# Designing a minibinder against a DUF1440 protein

Our target was a DUF1440 domain-containing protein from Mucilaginibacter.

Target sequence: MNLRKIFTAGTAGTAAMTLFSYAVSKAAKKNFLEPEIVAQLLNRVTMLNKQSSKLAGWGSHLSIGYLFTSVYDKYLELKKTRPSLANALLLGTVGSVSGILIWKTVFKAYPNPIGIDLKNFYRQLFIAHLVFGAGVALAYELDDLEVVKPGPFYIESDYIFI

Starting binder sequence: MSDFFDDDYDYYYYDDDDSDFDSDDDLDKYYDRRLPAAQGMSPLANLFVAFDVLFLMIGLPIILFNLIFKIFFGADDFVL

Predicted structure:
Amino acid sequence: MNLRKIFTAGTAGTAAMTLFSYAVSKAAKKNFLEPEIVAQLLNRVTMLNKQSSKLAGWGSHLSIGYLFTSVYDKYLELKKTRPSLANALLLGTVGSVSGILIWKTVFKAYPNPIGIDLKNFYRQLFIAHLVFGAGVALAYELDDLEVVKPGPFYIESDYIFI
Amino acid sequence: MSDFFDDDYDYYYYDDDDSDFDSDDDLDKYYDRRLPAAQGMSPLANLFVAFDVLFLMIGLPIILFNLIFKIFFGADDFVL
Repeated sequence: MNLRKIFTAGTAGTAAMTLFSYAVSKAAKKNFLEPEIVAQLLNRVTMLNKQSSKLAGWGSHLSIGYLFTSVYDKYLELKKTRPSLANALLLGTVGSVSGILIWKTVFKAYPNPIGIDLKNFYRQLFIAHLVFGAGVALAYELDDLEVVKPGPFYIESDYIFI
Repeated sequence: MSDFFDDDYDYYYYDDDDSDFDSDDDLDKYYDRRLPAAQGMSPLANLFVAFDVLFLMIGLPIILFNLIFKIFFGADDFVL
């Protein structure tokens, strides 16, 4: 397990999918942002105020991003393979199916979501997780291109220009 | 006529207002709509509901991924 790569790639993947969902939300004029939906649900079903609910929602979103990236890192280790488009789409597909099932469970347990077009939410959720997988895989590739390598190698002026 | 691919129909929701997702003000209208059952909740009950929501969002995926890895890859332990 490379915790540094999980942190950087997980952040990049989460940011990429959040930007995708934000863009779709603007185009559809509807909220599809997962962390905001979590925050709104918490604010409705608990005594948490708006700020605490937003903190929990966005914190959860990042935490899930790091969880999925850890799954990807473990997959690469077990299969002894490198980041690729194929395994990025595999991560994205598994993530999207998992995310849809989890959201269906949540909305069954707490059945009063506001302002959510569920059909289009699940459609964009699938694509958003593909974007996440691509972002994670790209971040792994870019981390390998930077001259900051794991291990004791320290250089200041020996970079190859790319 | 019902949509025979719409098995999440139990959760409908509608949003009839002219809201526009161009700003934070449009998101803010979804806050401070606390359910009557949540108003005046005891601190213990509030903690349980908050934990249950967060468990479904974070803990359930952890459990599912550990089971998937155990079943399909023979991994005894996925925990980092």

Every structure and outcome I describe was predicted by computer, not measured.

## Candidate 1

We began by mutating the binder's arginine 34 to asparagine. This loop arginine lay against the target's Arg44 and Met47 and hydrogen-bonded to the backbone of Thr46 and Leu48.

Predicted binding was on par with the starting design, which remained our baseline. Asn34 lost the packing but bonded to the target backbone at Asn43 and Thr46, so backbone hydrogen bonding may have been enough here.

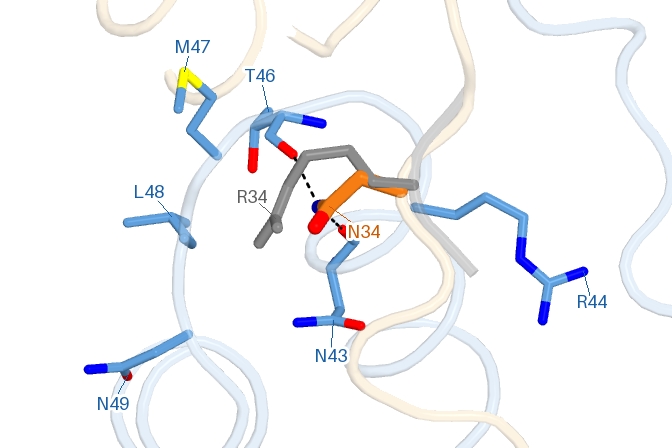
Arginine 34 (gray) to asparagine (orange), with target residues in blue, including Asn43, Arg44, Thr46 and Met47. These views use one predicted model apiece and draw its polar contacts as dashes; some don't hold up in repeat predictions, and the text doesn't count them.

## Candidate 2

Next came phenylalanine 21 to leucine, glycine 40 to isoleucine and alanine 50 to leucine. Phe21 nestled among the target's Tyr22, Ser25, Lys26, Lys29, Lys30, Asn31 and Leu33. Gly40 only grazed target Met47, as Ala50 did Leu42, Thr46 and Leu48.

My guess from the prediction was that the trio greatly weakened binding, and it was dropped. No reliable bound arrangement emerged. Losing the well-surrounded aromatic ring was a plausible cause, but so was the added bulk elsewhere.

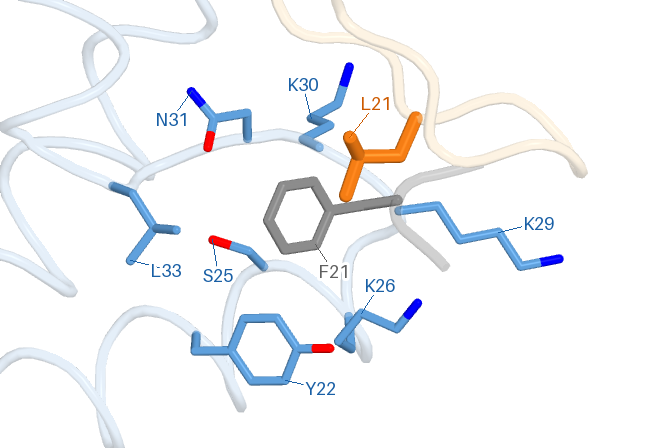
Phenylalanine 21 to leucine, beside target Tyr22, Lys26, Asn31 and Leu33.

## Candidate 3

Methionine 41 to leucine altered a loop residue that skimmed the target's Val45, Thr46 and Met47.

As modelled, this likely made the binder neither tighter nor looser, and the baseline stood. Leucine skimmed the same residues, suggesting that either hydrophobic side chain suited this peripheral spot.

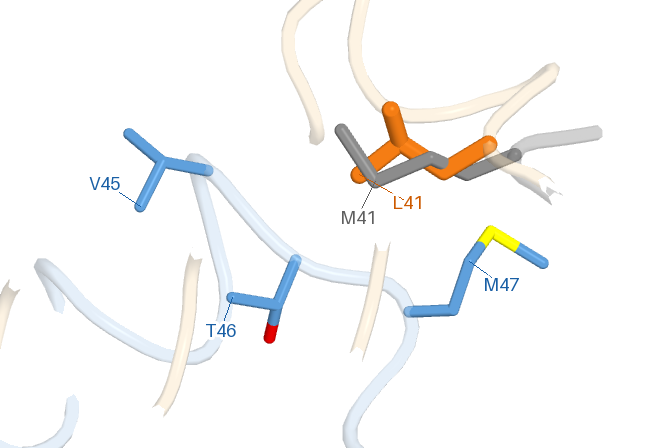
Methionine 41 to leucine, near target Val45, Thr46 and Met47.

## Candidate 4

Aspartate 8 to lysine came with asparagine 46 to serine. Asp8, in the first helix, had no lasting target contact. Asn46, in the third, rested on target Met47 and hydrogen-bonded to its backbone.

This variant was expected to bind more tightly, and it became the baseline. Ser46 kept the hydrogen bond and now lay against target Thr46, while binder Met57 and Ala75 picked up target Ile102 and Leu78, respectively. Perhaps serine fitted better, although Lys8, without any steady contact, could have contributed through charge.

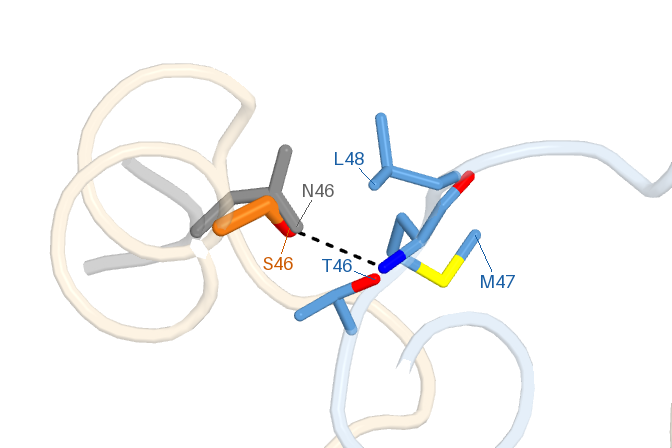
Asparagine 46 to serine, with target Thr46, Met47 and Leu48.

## Candidate 5

Farther along the third helix, we had valine 53 to tyrosine. The valine sat against the target's Leu42 and Tyr110.

This variant's computed binding was weaker than the baseline's, so valine stayed. Tyrosine additionally reached target Val38, Leu41 and Val106, even bonding to the Val38 backbone. But binder Ser46 and Asp52 lost their packing against target Thr46 and Tyr110. I suspected that the large ring made room for itself at its neighbours' expense.

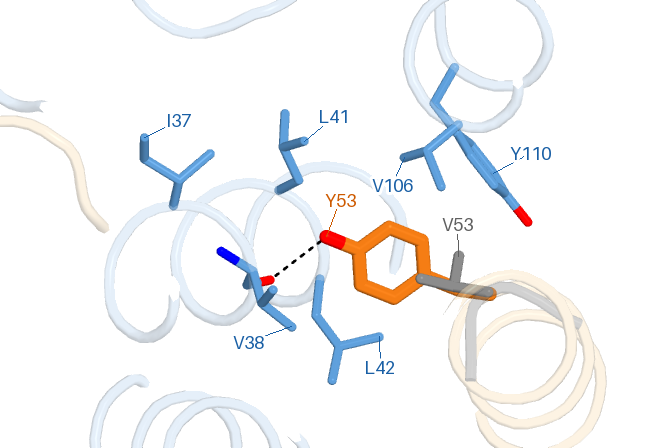
Valine 53 to tyrosine, among target Val38, Leu41, Leu42, Val106 and Tyr110.

## Candidate 6

Here alanine 50 to leucine was paired with phenylalanine 65 to asparagine. Ala50 scarcely reached the target, whereas Phe65 lay on the target's Phe68, Val71 and Val94.

My reading of the prediction was that the pair weakened binding, and neither was kept. Leu50 settled against target Leu42 and Leu48, but Asn65 retained only Val71. A small polar amide probably covered that hydrophobic patch poorly, though leucine may have shared the blame.

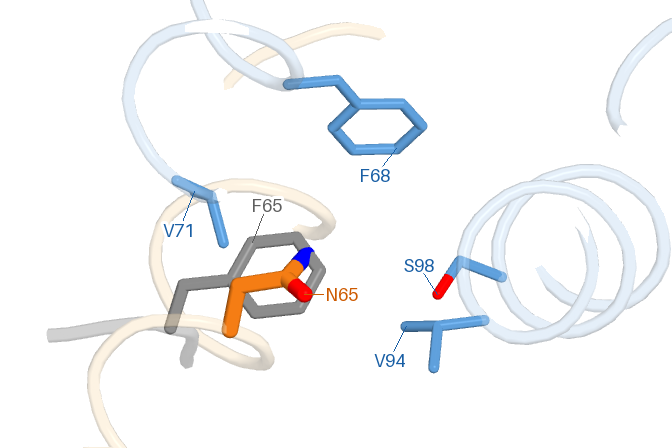
Phenylalanine 65 to asparagine, facing target Phe68, Val71, Val94 and Ser98.

## Candidate 7

Then came aspartate 6 to arginine, serine 19 to asparagine and aspartate 20 to tyrosine. Asp6 and Ser19 had no regular partner on the target, and Asp20 just brushed its Lys29 and Lys30.

Together they likely made a tighter binder, by prediction, and all were carried forward. Asn19 paired backbones with target Asn31, hydrogen-bonded to Asn31, Gln40 and the Ile114 backbone, and touched Ile116. Tyr20 leaned on target Lys29, whose backbone now paired with binder Phe21. Arg6 found no steady partner, so a better-anchored loop seemed the explanation, though no mutation was tested alone.

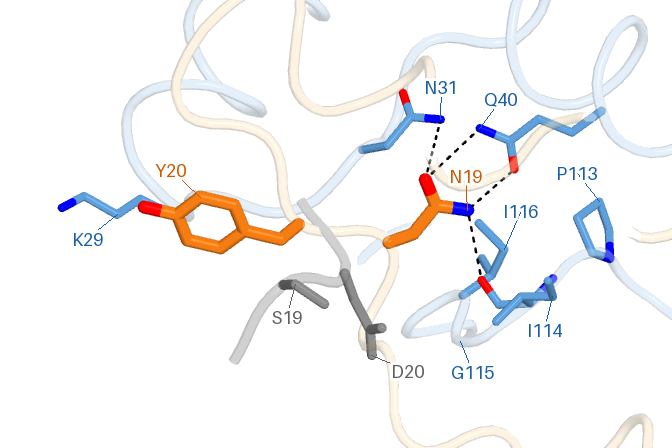
Serine 19 to asparagine and aspartate 20 to tyrosine, with the old binder overlaid on the new pose, near target Lys29, Asn31, Gln40 and Ile114.

## Candidate 8

Aspartate 24 to glutamate was combined with leucine 67 to lysine. Asp24 hydrogen-bonded to target Tyr22, while the binder's Leu67 had no consistent target contact.

The expectation was tighter binding than the baseline's, and both mutations stayed. Neither new residue engaged the target steadily, so the contacts did not explain the gain.

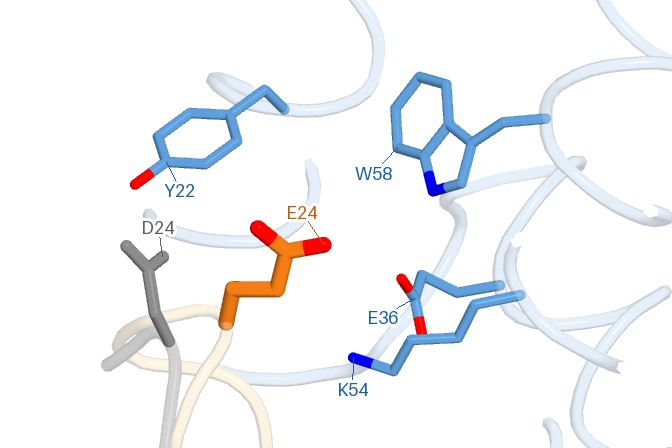
Aspartate 24 to glutamate, with target Tyr22, Glu36, Lys54 and Trp58.

## Candidate 9

This candidate carried asparagine 19 to serine, methionine 41 to leucine and serine 46 to alanine. Asn19 bonded to target Asn31 and Gln40, Met41 grazed target Val45 through Met47, and Ser46 bonded to the Met47 backbone.

Its predicted binding was far weaker, so the baseline held. The complex could not be placed with confidence. Since Leu41 alone had been neutral, I suspected the removal of hydrogen-bonding groups at position 19, position 46 or both.

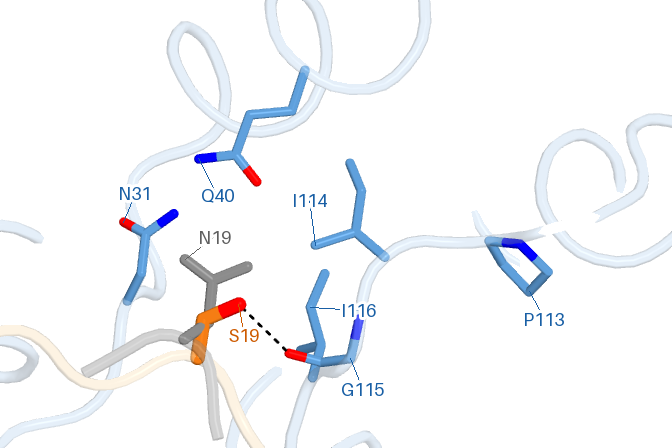
Asparagine 19 to serine, near target Asn31, Gln40 and Ile114.

## Candidate 10

We moved on to phenylalanine 21 to isoleucine, aspartate 28 to proline and leucine 54 to asparagine. Phe21 occupied its site around target Tyr22, Asp28 formed salt bridges with target Lys50 and Lys54, and Leu54 lightly met target Ser60.

My guess, given the modelling, was that these greatly weakened binding, and none survived. With no trustworthy pose, I could not separate the suspects: a lost ring, a lost charge, a proline within a helix and a polar replacement for leucine.

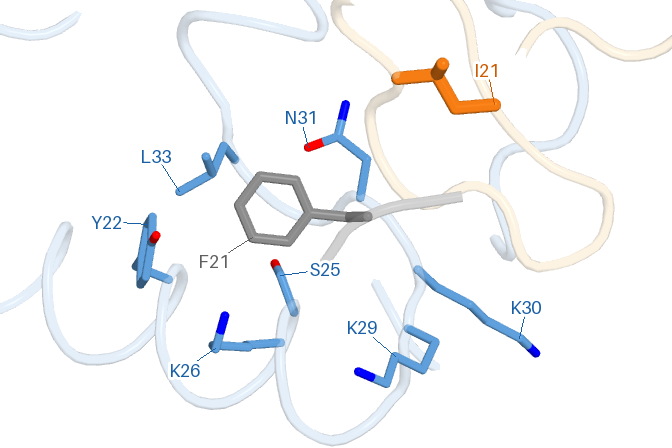
Phenylalanine 21 to isoleucine, overlaid on the earlier design's pose, beside target Tyr22, Lys26, Asn31 and Leu33.

## Candidate 11

Serine 46 to asparagine arrived with leucine 56 to methionine. Ser46 engaged target Thr46 and the Met47 backbone, and Leu56 touched target Val106.

The pair likely made a looser binder, as computed, and was set aside. Met56 extended to target Ala109 and Tyr110, and Asn46 shifted its packing from Thr46 to Met47. Meanwhile, binder Met57 lost target Ile64 and Ile102, and binder Ala75 lost Leu78. This partly reversed candidate 4's changes, hinting at a preference for serine without clearing methionine.

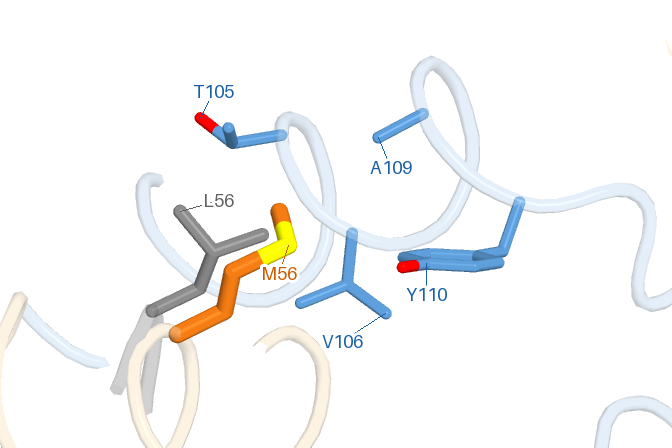
Leucine 56 to methionine, with target Thr105, Val106, Ala109 and Tyr110.

## Candidate 12

Isoleucine 62 to alanine shortened a third-helix side chain that rested on the target's Leu67.

One would have expected, from the computation, tighter binding than the baseline's, and alanine was adopted. Ala62 hardly reached target Leu67, where binder Val79 took over from Phe78. Less bulk may have let the binder's tail settle more comfortably, though the contacts offered only that hint.

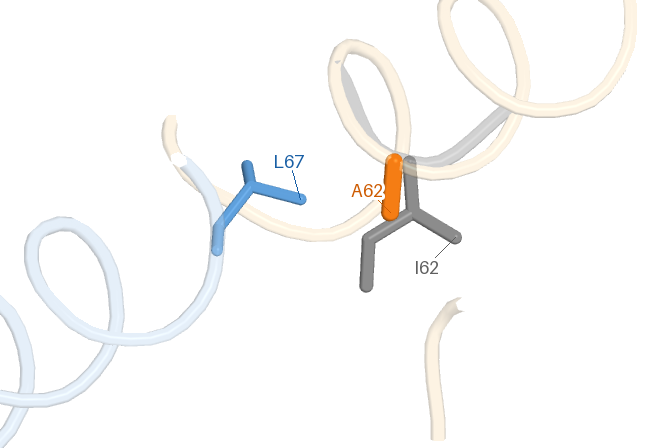
Isoleucine 62 to alanine, opposite target Leu67.

## Candidate 13

In the second helix, leucine 27 to lysine replaced a residue lying against the target's Asn31 and Glu36.

Modelled binding for this variant was weaker than the baseline's, so leucine remained. Lys27 merely brushed target Gln40. Although binder Glu24 gained a salt bridge with target Lys54, target Lys29 lost its backbone bond to Phe21 and its salt bridge to Asp22. Leucine's packing may have helped position that binder loop.

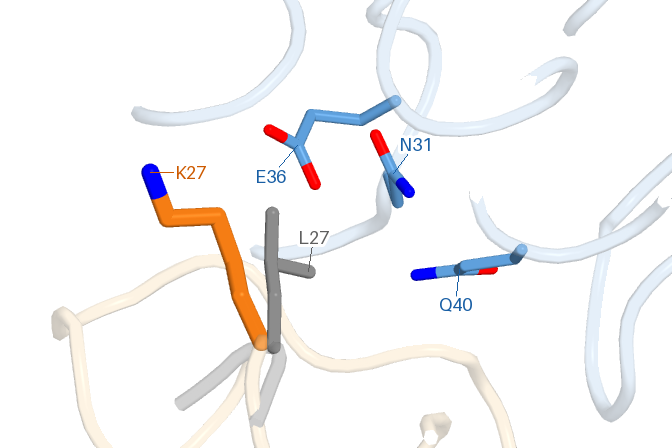
Leucine 27 to lysine, near target Asn31, Glu36 and Gln40.

## Candidate 14

Out in the tail, valine 79 to isoleucine enlarged a residue touching the target's Leu67.

I took the prediction to mean unchanged binding, and valine stayed. Ile79 added target Ser70, but binder Asp52 lost its packing on target Tyr110, and binder Glu24 approached the target's similarly charged Glu36. These effects may have cancelled out.

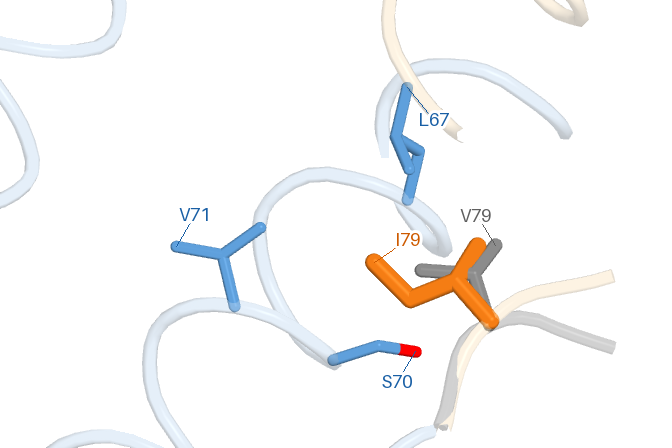
Valine 79 to isoleucine, alongside target Leu67, Ser70 and Val71.

## Candidate 15

Asparagine 19 to glutamine lengthened a side chain that hydrogen-bonded to the target's Asn31, Gln40 and Ile114 backbone.

By prediction, this likely left the binder neither tighter nor looser, and asparagine was retained. Glutamine preserved those bonds and added backbone pairing with target Gly115. Either amide apparently served this polar site.

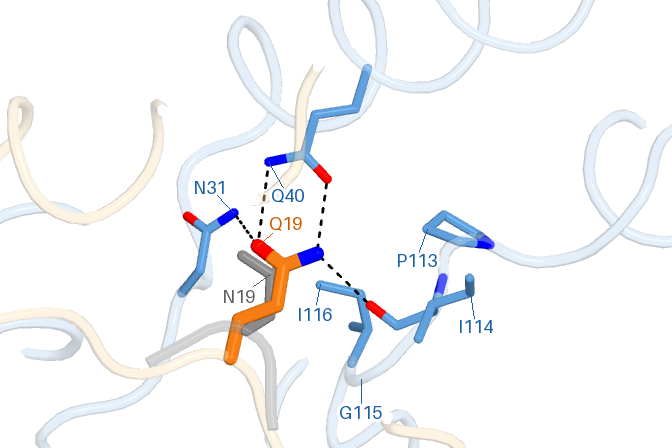
Asparagine 19 to glutamine, with target Asn31, Gln40, Ile114 and Gly115.

## Candidate 16

Aspartate 52 to valine accompanied leucine 56 to phenylalanine. Asp52 lay against target Tyr110 and hydrogen-bonded to it, while Leu56 by now only skimmed the surface around target Val106.

This variant was expected to bind more weakly, and the baseline stood. Neither new residue held a lasting contact, and binder Val49 and Val53 also lost target Tyr110. Removing the hydrogen bond may have loosened this patch, or the phenylalanine may have fitted poorly.

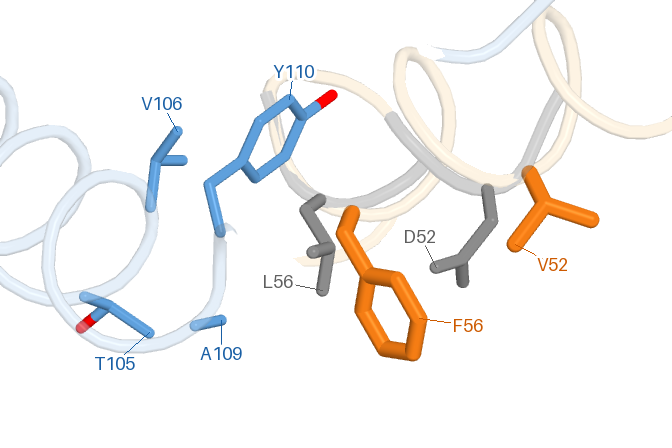
Leucine 56 to phenylalanine and aspartate 52 to valine, near target Thr105, Val106, Ala109 and Tyr110.

## What the predictions favored

The best design was candidate 12, with a confidently modelled interface and far stronger predicted binding than the start. It carried Arg6, Lys8, Asn19, Tyr20, Glu24, Ser46, Ala62 and Lys67.

Final sequence: MSDFFRDKYDYYYYDDDDNYFDSEDDLDKYYDRRLPAAQGMSPLASLFVAFDVLFLMIGLPAILFNKIFKIFFGADDFVL

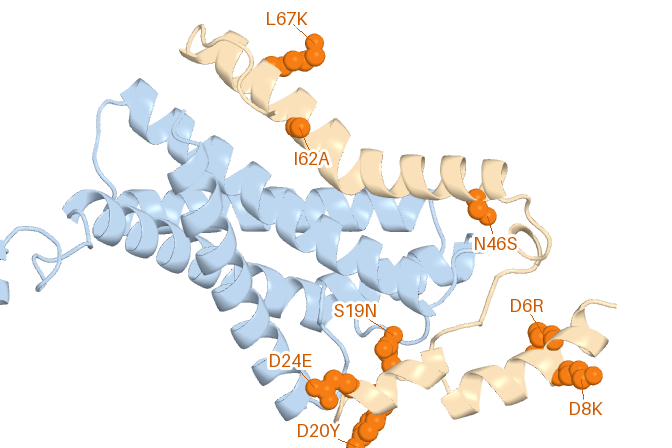
The final complex, with the target pale blue, the binder pale orange and side chains that differ from the start as orange spheres.

So what did this target want? Along the binder's loops and second helix, the predictions favored an amide at 19 for target Asn31 and Gln40, and leucine at 27. The best design also held aromatic rings at 20, 21 and 31, an acid at 28 facing target Lys50, and bonds to the target backbone from 34.

Along the third helix, they favored designs with a small hydrogen-bonding residue at 46, aspartate at 52 for target Tyr110, compact side chains at 53 and 62, and hydrophobic cover from Met57, Phe65 and Phe69. Several of these preferences rested on combined mutations or on contacts alone.

They argued against tyrosine at 53, lysine at 27, and combinations that stripped away the rings at 21 or 65 or the polar anchors at 19, 46 or 52. Above all, they seemed to favor side chains that fitted without costing their neighbours their hold on the target.